Side-chain substitutions in a minibinder against translationally-controlled tumor protein

The target was the translationally-controlled tumor protein homolog from Labeo rohita, represented by this sequence: MIIYKDIITGDEMFSDIYKIKESENGMMIEVEGKMISRAEGEIDDALIGGNASAEVQDEGCESTTVSGVDIVLNHKLQETSYDKKSYTAYIKDYMKAVKAKLQEVAPDRVDPFMANAPAEVKKILGNIKNFQFFTGESMNPDGMIGLLDFREDGVTPYMLFFKDGLEIEKC

The starting design was an 81-residue minibinder: GPEIDDNASLEEKFEELERLIAETPEGEYLEYYFEEYQALYRRVKREAQKYPRFKALSYRINLKLFELLERIERLERRRRQ

All structures and binding effects described here were predicted by computation, and none was measured.

The binder's second and third helices lay against a site built largely from strands and loops. There the target offered a mostly hydrophobic patch (Met35, Ile36, Ser67, Phe150), a polar stretch from Asn127 to Gln132, and an acidic segment leading from Asp149 into a loop bearing Gly154 and Val155. Each variant was compared with the current lead, initially the starting design.

1. E26D/K45R/L63Q changed three regions of the binder. Glu26, in a loop, had no lasting target contact; Lys45, in helix 2, touched target Asn130 and formed a salt bridge with Asp149; Leu63, in helix 3, rested against target Met35 and Ser67. The variant ranked worse. Arg45 kept the lysine's contacts, but Gln63 only grazed its partners. Placing a polar amide beside methionine may have cost hydrophobic packing, although that substitution was not isolated.

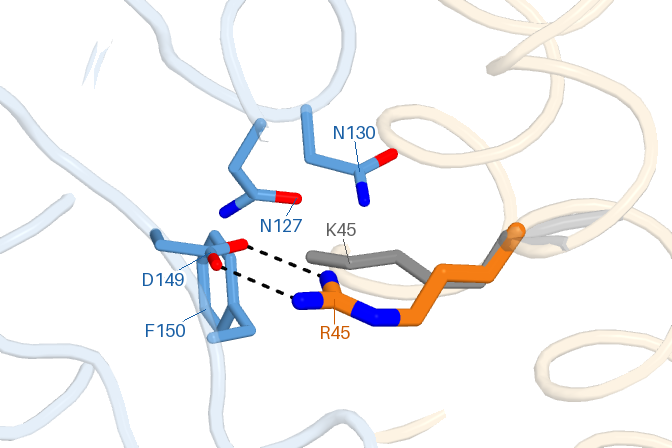
K45R near target Asn130 and Asp149, with the old side chain gray, the new one orange and target residues blue. Only one of the repeated predictions is pictured each time, with dashes for its possible hydrogen bonds; only those that persist from model to model count as bonds in the text.

2. K55R/L65I altered helix 3, where Lys55 touched target Phe131 and Gln132 and hydrogen-bonded to the former's backbone, while Leu65 lay against target Gly154 and Val155. The pair was predicted to be harmless, and the current lead stayed. Arg55 retained the hydrogen bond without the packing, and Ile65 covered the same loop residues, suggesting that these similar side chains did much the same work.

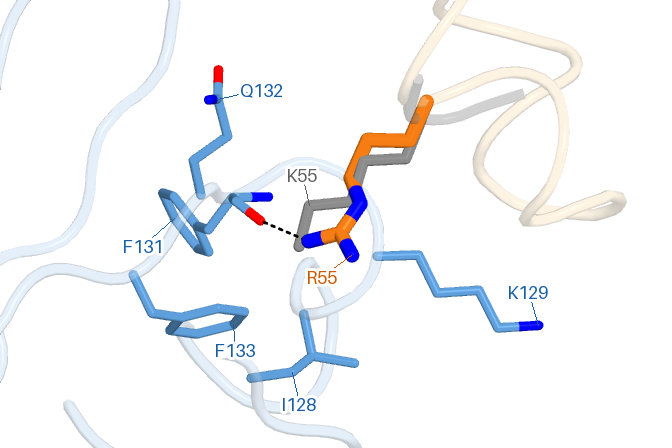
K55R beside target Lys129, Phe131 and Gln132.

3. A48V/K55R/S58K combined the same Lys55 substitution with changes at Ala48 in helix 2, which only brushed target Lys129 and Asn130, and Ser58 in helix 3, which had no stable partner. This variant ranked better and became the current lead. Val48 nestled against target Lys129 and Asn130, and Arg55 hydrogen-bonded to the backbones of target Lys129 and Phe131. Lys58 reached the target's Asn130 backbone and paired with Asp149. Longer side chains probably closed gaps along this polar stretch, but the gain belonged to the set.

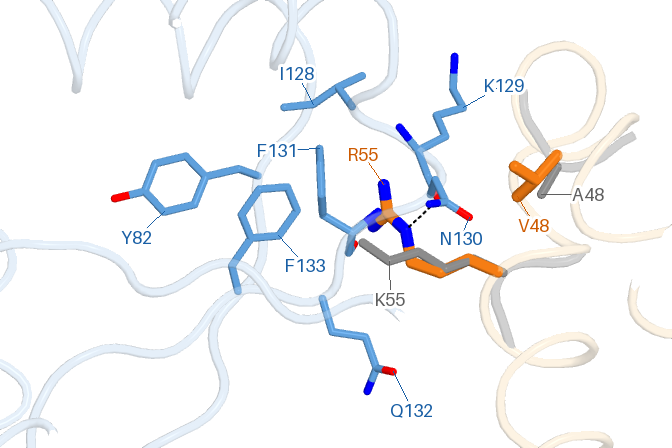
K55R and A48V beside target Lys129, Asn130 and Phe131.

4. In Q49R/R55Q/L65I, the outgoing Gln49 of helix 2 hydrogen-bonded to target Asn127 and Lys129, Arg55 held the target backbone at Lys129 and Phe131, and Leu65 covered target Gly154 and Val155. The ranking hardly moved, and the substitutions were dropped. Arg49 kept target Asn127, Gln55 kept target Lys129, and Ile65 preserved the loop packing. The lost hydrogen bonds were apparently dispensable or offset elsewhere, as by a bond from binder Glu70 to target Ser37.

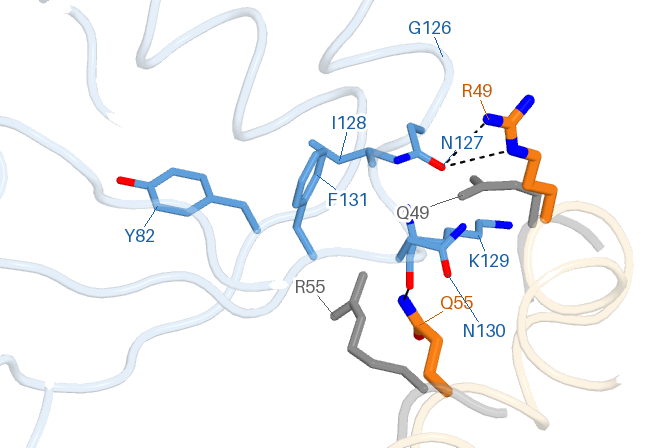
Q49R and R55Q near target Asn127, Lys129 and Phe131.

5. E26D alone shortened the acidic binder loop residue that lacked a steady target partner. It was predicted to be harmless and was not kept. Asp26 likewise stayed out of the interface, which made it an unlikely cause of the first variant's decline.

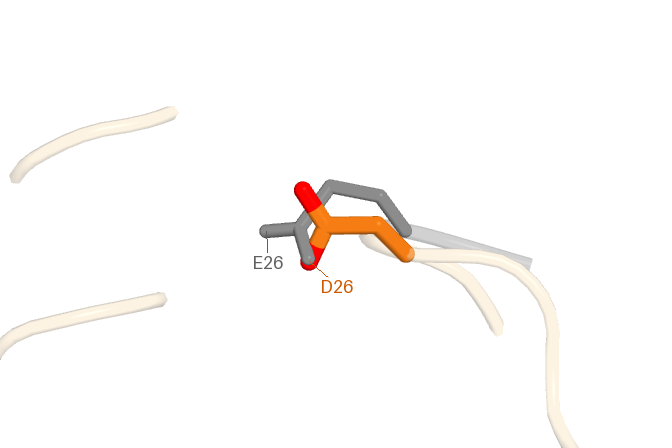
E26D, with no target residue near enough to be drawn.

6. L65Y put an aromatic ring where the binder's leucine met target Gly154 and Val155. The variant ranked far worse. Tyr65 still touched both, but binder Phe34 lost its packing with target Val155, Gln38 its packing with target Asp153, and Tyr41 its hydrogen bond to target Arg151. Since isoleucine had been tolerated, the bulkier ring probably disturbed the fit of neighboring side chains around the loop.

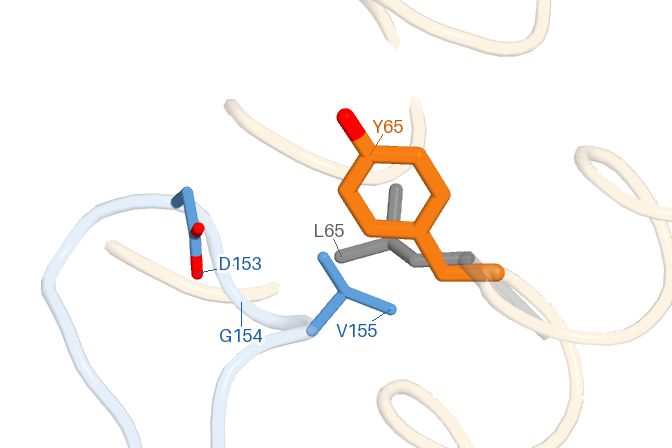
L65Y beside target Asp153, Gly154 and Val155.

7. V48L lengthened the binder side chain that sat against target Lys129 and Asn130. This was predicted to be harmful. Leu48 kept only Asn130, and binder Phe34, Gln38 and Tyr41 lost contacts along the target's segment from Phe150 to Val155. Leucine may have been too long for the space, shifting the way helix 2 was seated.

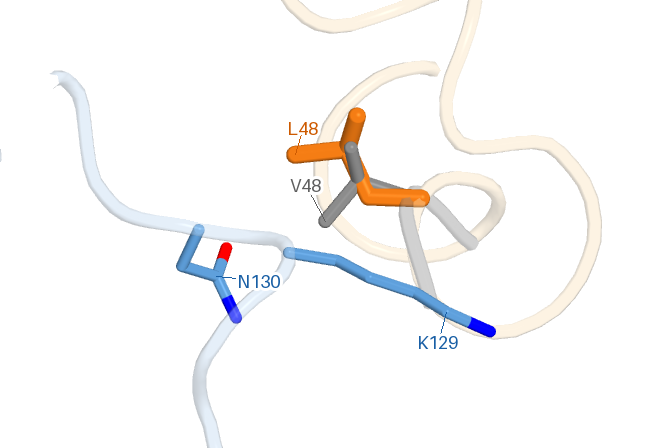
V48L next to target Lys129 and Asn130.

8. R42N/N62T/E70N replaced three polar binder residues. Arg42, in helix 2, hydrogen-bonded to the backbone of target Glu152. In helix 3, Asn62 leaned on target Phe150 and bonded to the Gly154 backbone, while Glu70 skimmed target Ser37. The combination ranked far worse. The binder could not be placed reliably on the target, so no new contacts could be read. Threonine at position 62 may have been unable to reach the target backbone, but any of the three could have contributed.

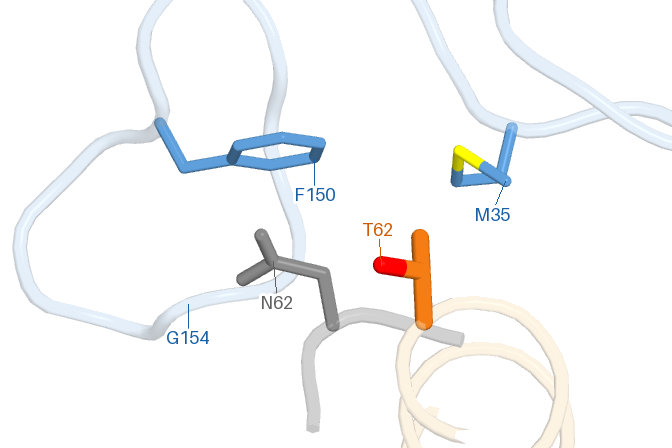
N62T with target Met35, Phe150 and Gly154.

9. V48A/Q49R/R55K restored two starting residues and replaced Gln49. All three outgoing side chains contacted target Lys129, and they also met target Asn130, Asn127 and Phe131, respectively. The result ranked worse than the current lead. Ala48 scarcely reached the target, Arg49 hydrogen-bonded to target Gly126 and Asn127, and Lys55 kept the bond to target Phe131. Because changes at binder positions 49 and 55 had been tolerated in other combinations, the missing valine packing was the likeliest cause.

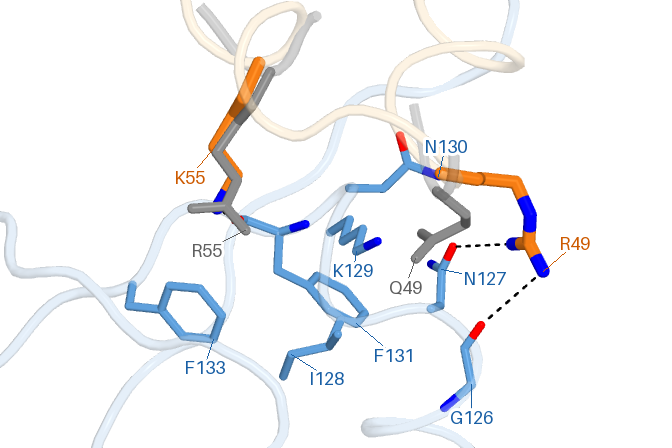
R55K and Q49R near target Gly126, Asn127, Lys129 and Phe131.

10. N62Q added a methylene to the binder amide that touched target Phe150 and hydrogen-bonded to the Gly154 backbone. It ranked about the same and was not carried forward. Gln62 made both contacts, consistent with a position that accepted an amide of either length.

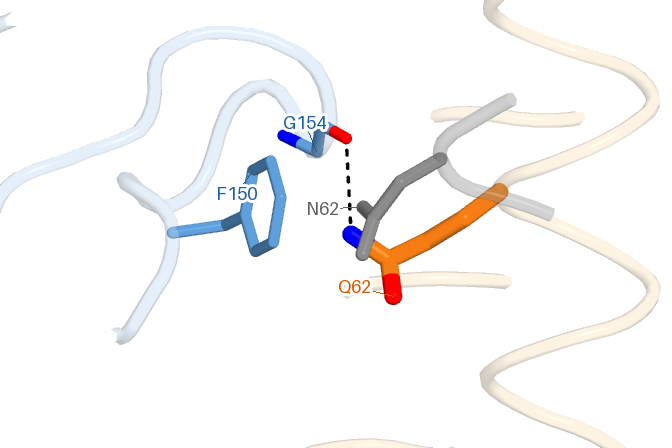
N62Q beside target Phe150 and Gly154.

11. P52G/Y59R changed Pro52, which touched target Lys129 from the loop between the binder's contacting helices, and Tyr59 in helix 3, which lay against target Gln132 and Phe150. The pair was predicted to be helpful and entered the current lead. Gly52 made little contact, whereas Arg59 kept target Gln132, gave up Phe150 and formed a salt bridge with Glu79. That charge pairing plausibly helped, though an effect of the more flexible glycine loop could not be separated from it.

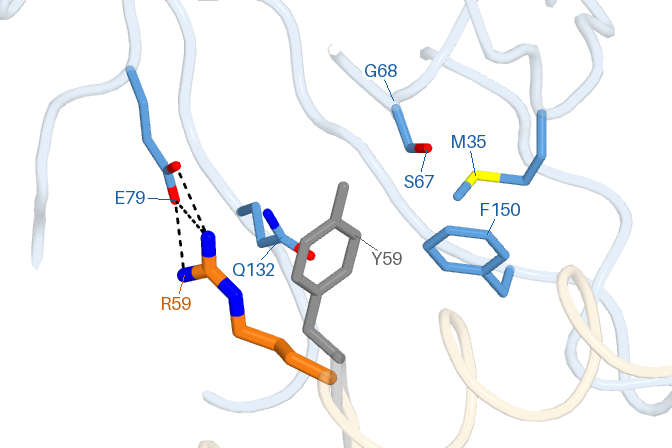
Y59R among target Glu79, Gln132 and Phe150.

12. K58R exchanged the binder lysine that hydrogen-bonded to target Asn130, through both backbone and side chain, and formed a salt bridge with Asp149. The variant ranked slightly better and became the current lead. Arg58 preserved the Asn130 bonds but lost the salt bridge. Its guanidinium group may have offered better hydrogen-bond geometry, but the contacts did not explain the small gain.

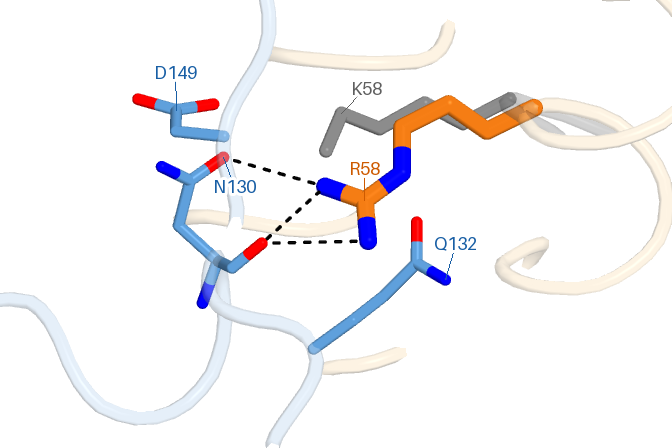
K58R near target Asn130, Gln132 and Asp149.

13. L69K introduced a charge farther along helix 3, where the binder's leucine had no persistent target contact in the current lead. The substitution was predicted to be harmless and was left out. Lys69 found no partner either, which probably explained the tolerance.

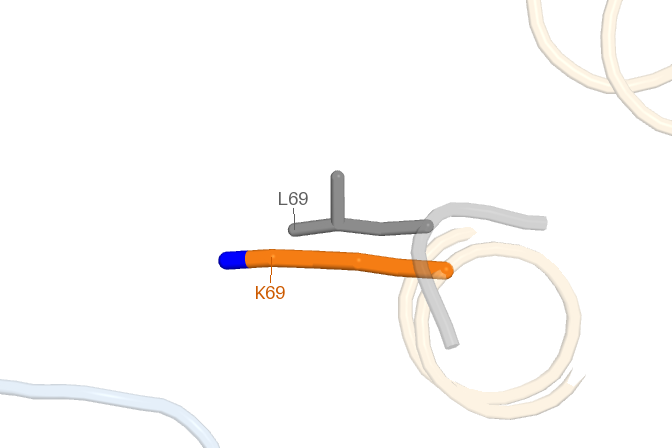
L69K, with no target residue within drawing distance.

14. Q49R was tried alone, at a stage when binder Gln49 only grazed target Asn127 and Lys129. The ranking was essentially unchanged, so the current lead stood. Arg49 settled against target Asn130. Its partners had differed from one variant to another, suggesting an adaptable position with no single decisive contact.

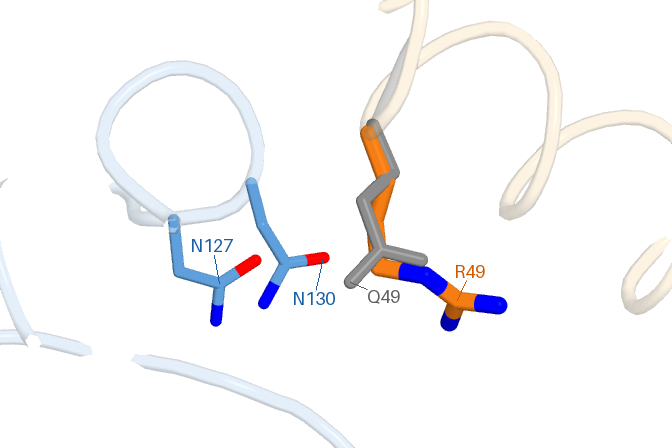
Q49R beside target Asn127 and Asn130.

The best design overall was variant 12, which carried A48V/P52G/K55R/S58R/Y59R and ranked far better than the start, with a confidently predicted interface. Its sequence was: GPEIDDNASLEEKFEELERLIAETPEGEYLEYYFEEYQALYRRVKREVQKYGRFRALRRRINLKLFELLERIERLERRRRQ

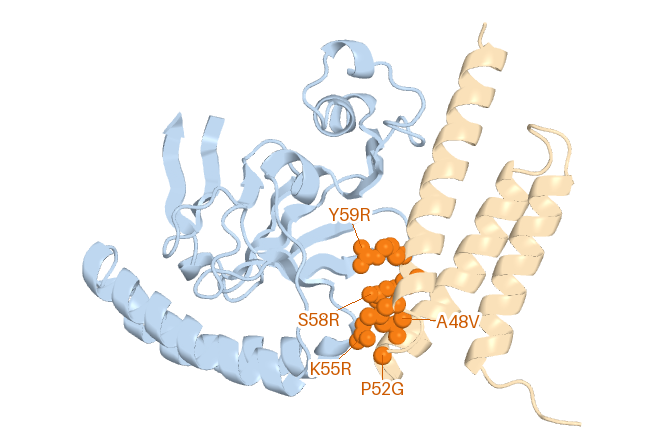
The final complex, with the target pale blue, the binder pale orange and side chains that differ from the start as orange spheres.

The predictions favored a binder that held the target's acidic loop and hydrophobic patch with closely fitting side chains. Binder position 65 suited leucine or isoleucine against target Gly154 and Val155, and position 62 suited an amide that reached the Gly154 backbone. Binder Phe66 covered target Met35, Ile36 and Ser67, while binder Gln38 and Tyr41 lined the loop, although these three were never varied.

Across the rest of the site, the predictions favored long, basic binder side chains: Lys45 opposite target Asp149, Arg59 opposite target Glu79, and Arg55 and Arg58 bonding to the target backbone at Lys129 and Asn130. The support for Arg55 and Arg59 came from combined substitutions, the latter together with Gly52. Valine appeared to be the best size tried at binder position 48, whereas positions 26, 49 and 69 tolerated the changes made. The predictions disfavored tyrosine at 65 and leucine at 48 and, less certainly because other substitutions accompanied them, alanine at 48 and glutamine at 63. They also weighed heavily against R42N/N62T/E70N as a set.